# Fitting a nanobody to a CHAP domain

A protein surface built from loops and short helices poses a mixed chemical problem. Charged and polar groups lie beside aromatic rings and prolines, so a binder must cover the greasy parts without leaving buried polar atoms short of partners. Here the surface belongs to a CHAP domain-containing protein from Pseudomonadota, and the binder is a nanobody (VHH). All structures and outcomes below are computed, and none comes from a binding experiment.

Target sequence, possibly one domain of the protein: MVNVDEFADELRANAGKISQRQCATYVRKALAAGGANTDAHPAEAKNYGSLLARNGYSIVPIDEPERFIPKKGDIVVFQPAKGGNKAGHIQGYDGKNWVSDFVQTGFWPGPVYRRERPSYVVYRP

Starting nanobody: QVQLQESGGGSVQAGGSLRLSCVASGSIFRESDMDWYRQAPGKQRELVAGINRFGGAEYGDFVKGRFTISRDNAKNTVYLQMDSLKPEDTAVYYCAAVLIRGGSGVGDYWGHGTQVTVSS

Numbering runs sequentially along each chain, without an antibody scheme. All substitutions are in the nanobody, whose binding loops are CDR1, CDR2 and CDR3. Each mutant is built from and compared with the incumbent, the best design so far. The starting design has no reliably predicted position on the target.

## F54→W + G55→I

Problem: What does extra bulk at adjacent CDR2 positions do?

Solution: F54→W + G55→I is predicted to diminish binding and is dropped. It enlarges an aromatic ring and replaces a flexible glycine with a branched residue, but neither design docks reliably enough to show why that matters.

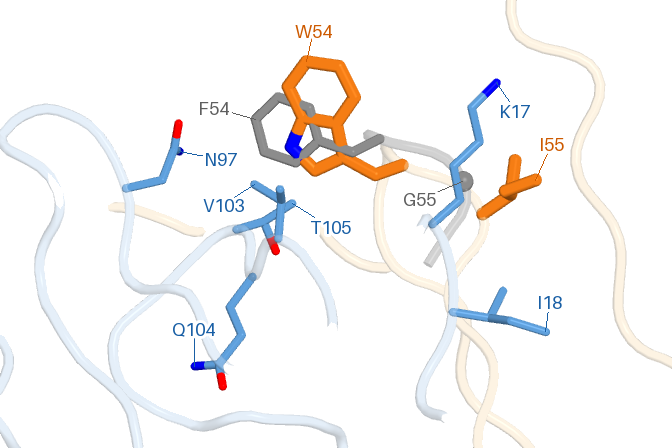
F54→W + G55→I, with old side chains in gray, new ones in orange, and target K17, I18, N97, V103, Q104 and T105 in blue. In every panel, a dashed line is a polar contact in that particular model; some don't hold up in repeat predictions, and the text doesn't count them.

## E58→D

Problem: Does the length of this CDR2 acid matter?

Solution: E58→D is predicted to be harmful, so glutamate stays. Aspartate carries the same charge on a shorter chain. Reach may be the issue, though there are no dependable contacts to confirm it.

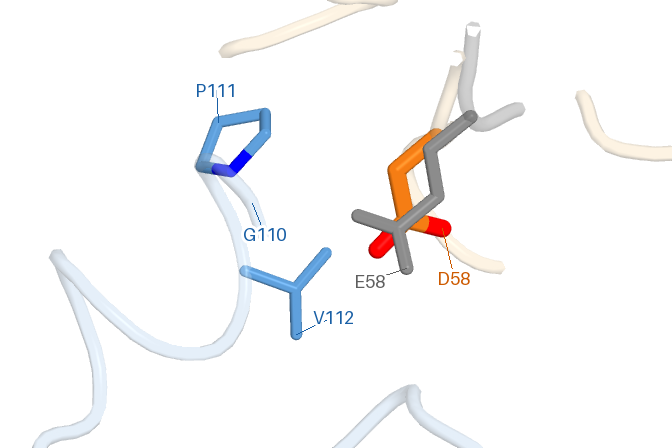
E58→D beside target G110, P111 and V112.

## D33→N + A57→W

Problem: How does a neutral amide in CDR1 combine with a large ring in CDR2?

Solution: Together, D33→N + A57→W are predicted to destabilize the complex, and both are discarded. With placement still uncertain, the lost charge cannot be separated from the added bulk.

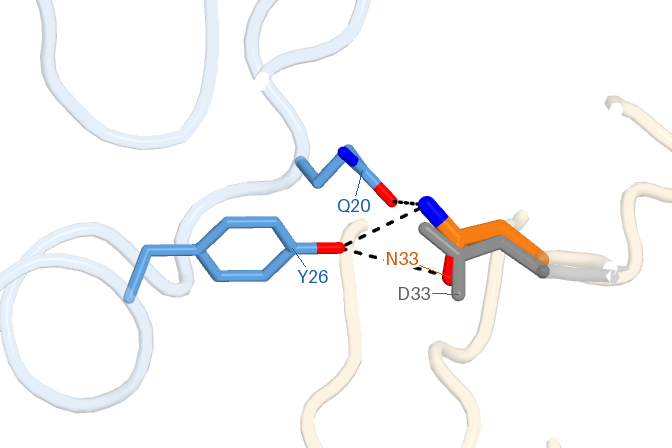
D33→N near target Q20 and Y26, with the old binder superimposed on the new pose.

## G103→A

Problem: What does a methyl group do for this CDR3 glycine?

Solution: G103→A is predicted to be harmless, with no real gain, so the incumbent stands. Alanine restricts the backbone more than glycine does, but no convincing binding arrangement emerges.

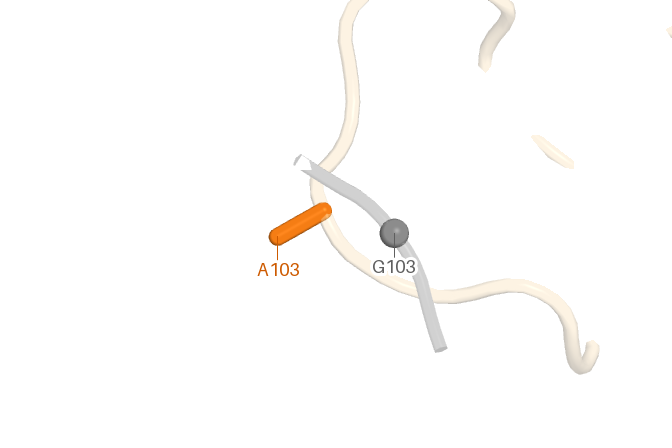
G103→A, with no target residue close enough to draw.

## G56→L

Problem: How does CDR2 respond to leucine in place of glycine?

Solution: G56→L is predicted to diminish binding and is set aside. Leucine adds hydrophobic surface and reduces backbone freedom, but the modelled complex is too uncertain to explain the loss.

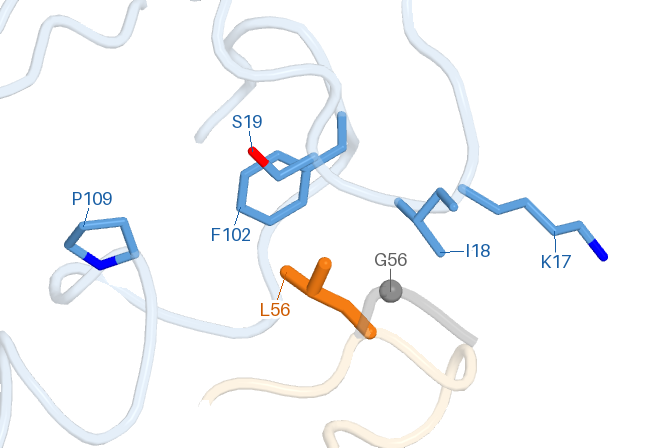
G56→L with target K17, I18, S19, F102 and P109.

## N52→M + A57→L

Problem: What happens when CDR2 becomes greasier at two other positions?

Solution: The pair N52→M + A57→L is predicted to be harmful, and the incumbent remains. Methionine removes a hydrogen-bonding amide while leucine adds bulk. Without a trustworthy pose or separate tests, neither can be blamed.

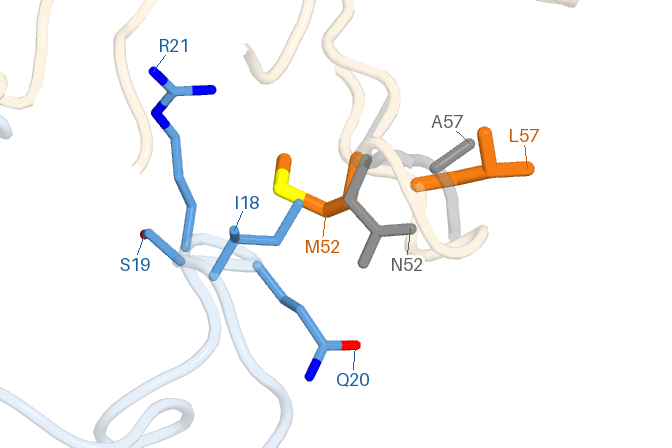
N52→M + A57→L near target I18, S19, Q20 and R21, with the old binder superimposed on the new pose.

## N52→K

Problem: What about a positive charge at the same CDR2 asparagine?

Solution: N52→K is predicted to destabilize the complex and is not kept. A compact amide may suit this spot better than a long, charged chain, although no reliable contacts support that reading.

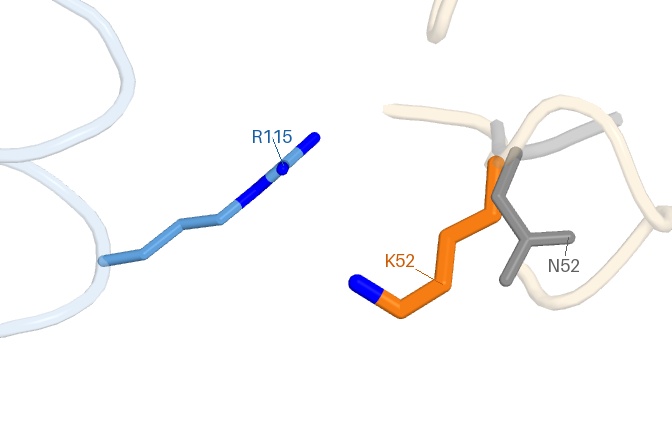
N52→K near target R115, with the old binder superimposed on the new pose.

## G56→Y

Problem: How does an aromatic ring fare at CDR2 position 56?

Solution: G56→Y is predicted to leave binding about the same, so glycine stays. Tyrosine is tolerated where the smaller leucine is not, which argues against a simple size limit. The docking remains unresolved.

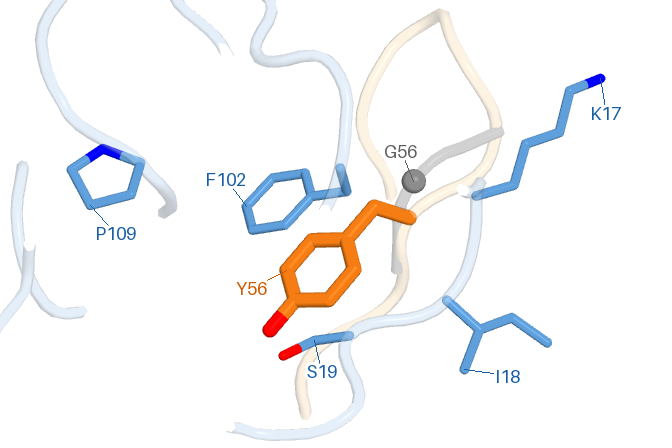
G56→Y with target K17, I18, S19, F102 and P109.

## R53→K

Problem: Does it matter which basic residue occupies CDR2 position 53?

Solution: R53→K is predicted to boost binding, and this mutant becomes the incumbent. The nanobody now takes a credible position, in which K53 only grazes target T105. Lysine keeps the charge while replacing arginine's broad guanidinium with a small amine, but so light a contact does not explain the gain.

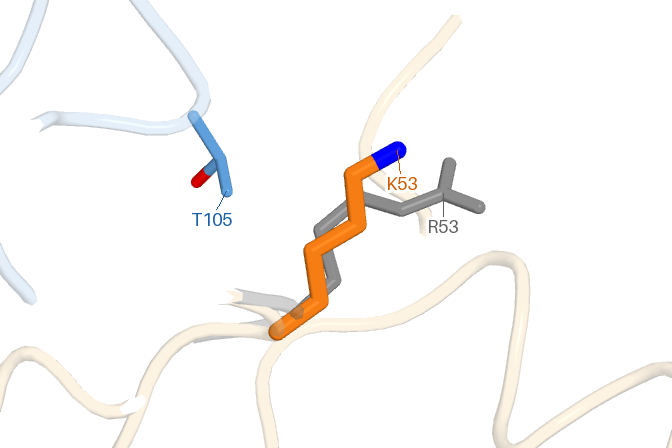
R53→K beside target T105.

## G50→W

Problem: What follows when the smallest residue becomes the largest at the start of CDR2?

Solution: G50→W is predicted to be harmful and is dropped. G50 just brushes target P111, whereas the mutant has no dependable pose. There may be too little room for an indole ring.

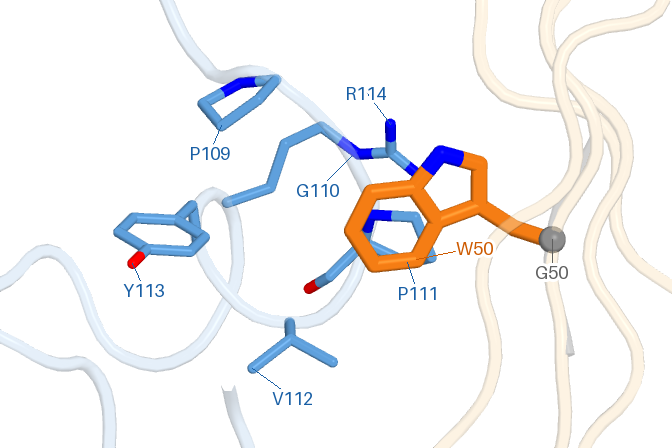
G50→W superimposed on the earlier design's pose, with target residues P109 through R114.

## G103→A + G105→I

Problem: What comes of giving two CDR3 glycines nonpolar side chains at once?

Solution: G103→A + G105→I is predicted to stabilize the complex greatly, and both join K53 in the incumbent. G103 has no persistent partner, but A103 nestles against target P65, E66 and F107 and makes a backbone hydrogen bond to target W108. Position 105 trades a backbone hydrogen bond to target R114 for packing against that residue.

Elsewhere, nanobody G102 gains a backbone-to-backbone hydrogen bond with target F107. Nanobody D33 loses its salt bridge to target R114, and framework L47 loses contact with target V112.

A less flexible loop that combines nonpolar packing with backbone pairing plausibly outweighs those losses. Neither substitution earns sole credit: G103→A alone is neutral in the starting design, and G105→I is never tested alone.

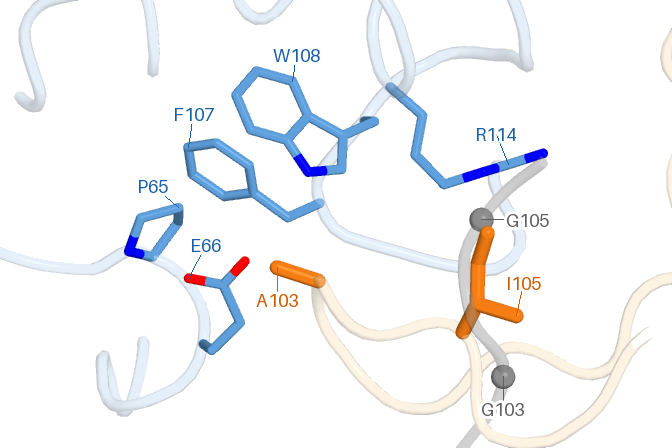
G103→A + G105→I with target P65, E66, F107, W108 and R114, the old binder superimposed on the new pose.

## G56→A

Problem: After leucine and tyrosine, how does alanine do at CDR2 position 56?

Solution: G56→A is predicted to be helpful and is carried forward. Alanine preserves glycine's backbone-to-backbone hydrogen bond with target K17 and adds packing against target F102. Nanobody E58 also settles against target P111, while nanobody F54 loses contact with target T105.

The methyl seems to reach the aromatic ring without disturbing the backbone pairing. Leucine and tyrosine were tested in the starting design, so the three do not form a clean size series.

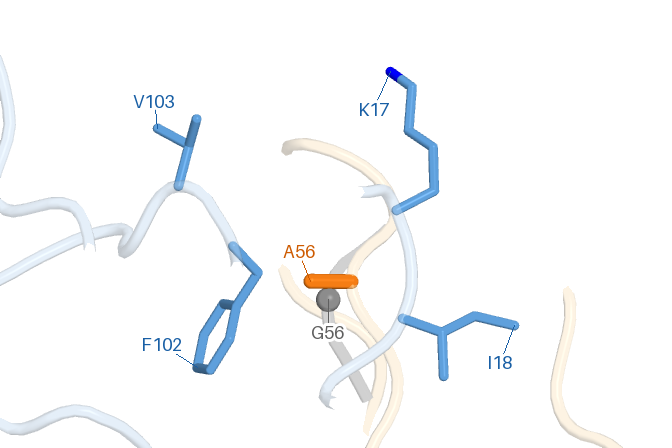
G56→A with target K17, I18, F102 and V103.

## D33→S

Problem: What is the effect of exchanging the CDR1 carboxylate at position 33 for a hydroxyl?

Solution: D33→S is predicted to diminish binding sharply, so aspartate stays. D33 hydrogen-bonds to target T105 and rests against it, while the mutant can no longer be placed with confidence. Serine can form hydrogen bonds too, but may lack the reach or charge needed here.

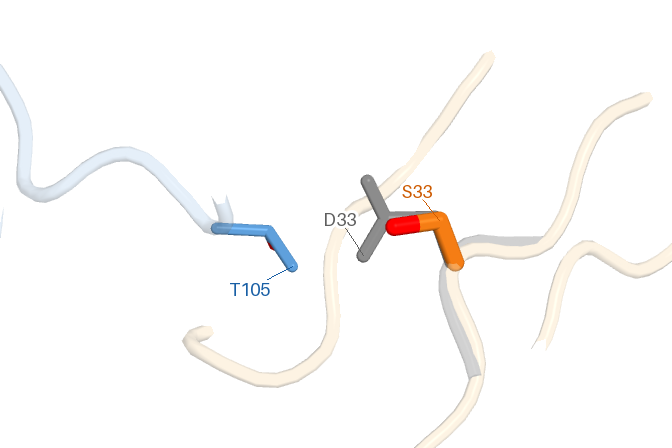
D33→S superimposed on the earlier design's pose, beside target T105.

## F54→G

Problem: What happens if CDR2 position 54 has no side chain?

Solution: F54→G is predicted to destabilize the complex severely and is rejected. Phenylalanine lies against target N97, V103 and Q104. Glycine holds no lasting contact, and the nanobody shifts.

Nanobody D33 gives up its hydrogen bond and packing with target T105 for a salt bridge and packing with target R114. Nanobody N52 loses its hydrogen bond to the backbone of target V103 and leans on target T105 instead. The ring apparently helps hold these other contacts in register.

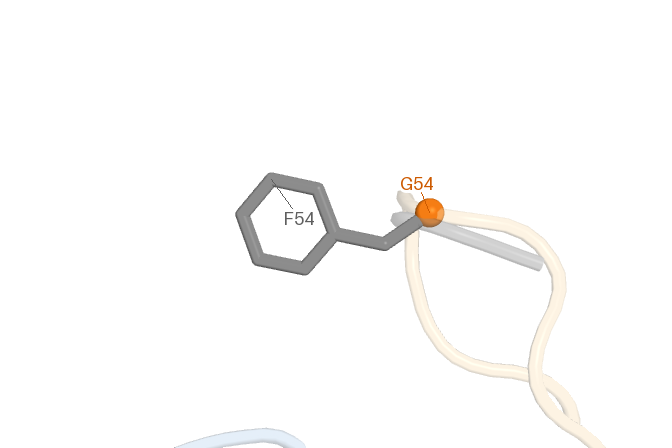
F54→G with the old binder superimposed on the new pose and no target residue close enough to draw.

## F54→L

Problem: How does an aliphatic side chain compare with that CDR2 ring?

Solution: F54→L is predicted to be harmful, though less so than glycine, and phenylalanine is retained. Leucine still meets target V103 but misses target N97 and Q104. Nanobody A56 loses its backbone bond with target K17, and a new salt bridge from nanobody D61 to target R21 evidently does not compensate. A broad, flat ring probably covers this patch better.

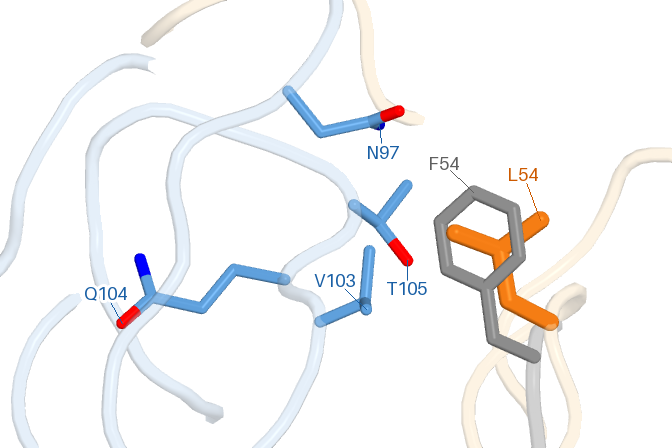
F54→L with target N97, V103, Q104 and T105.

## A57→Y

Problem: What does a phenol ring do at CDR2 position 57?

Solution: A57→Y is predicted to be neutral, leaving the incumbent in place. Alanine skims target K17, I18 and S19, whereas tyrosine presses against target I18. That contact may only repay the cost of ordering a larger side chain.

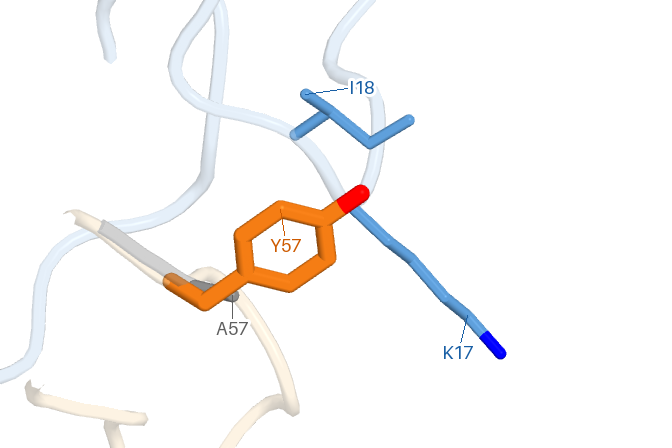
A57→Y beside target K17 and I18.

## R53→K + G56→A + G103→A + G105→I

The best design overall carries these four substitutions. It is predicted to bind far better than the start, and its interface is modelled with confidence.

Final nanobody: QVQLQESGGGSVQAGGSLRLSCVASGSIFRESDMDWYRQAPGKQRELVAGINKFGAAEYGDFVKGRFTISRDNAKNTVYLQMDSLKPEDTAVYYCAAVLIRGASIVGDYWGHGTQVTVSS

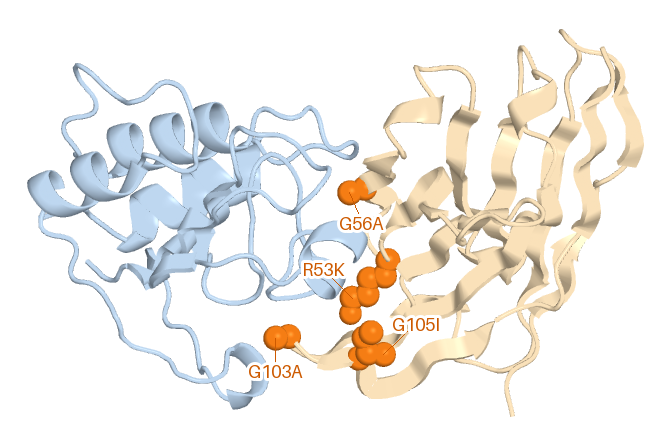
The whole final complex, with the target pale blue, the nanobody pale orange, and the side chains of R53→K + G56→A + G103→A + G105→I as orange spheres.

## What this target wants from a binder

The predictions favor a CDR3 that combines backbone hydrogen bonds with nonpolar packing. G102 and A103 bond to target F107 and W108 respectively, and the small A103 fits against target P65, E66 and F107. The branched I100 and I105 both lie against target R114.

In CDR1 and CDR2, they favor short polar side chains with specific partners: the acid D33 for target T105, and the amide N52 for the backbone of target V103. Position 53 prefers lysine to arginine, and in the final model it packs against target T105. Position 54 does best with phenylalanine spanning target N97, V103 and Q104. A small alanine at 56 touches target F102 while its backbone pairs with target K17. Nanobody E58 and framework L47 both rest on target P111.

The predictions most strongly disfavor serine at 33 and glycine at 54. They also argue against leucine at 54 and tryptophan at 50 and, in the starting design, lysine at 52, leucine at 56 and aspartate at 58. Extra bulk or a new salt bridge is no assurance of better predicted binding. The modelled interface favors modest nonpolar additions that leave its polar and aromatic anchors in place.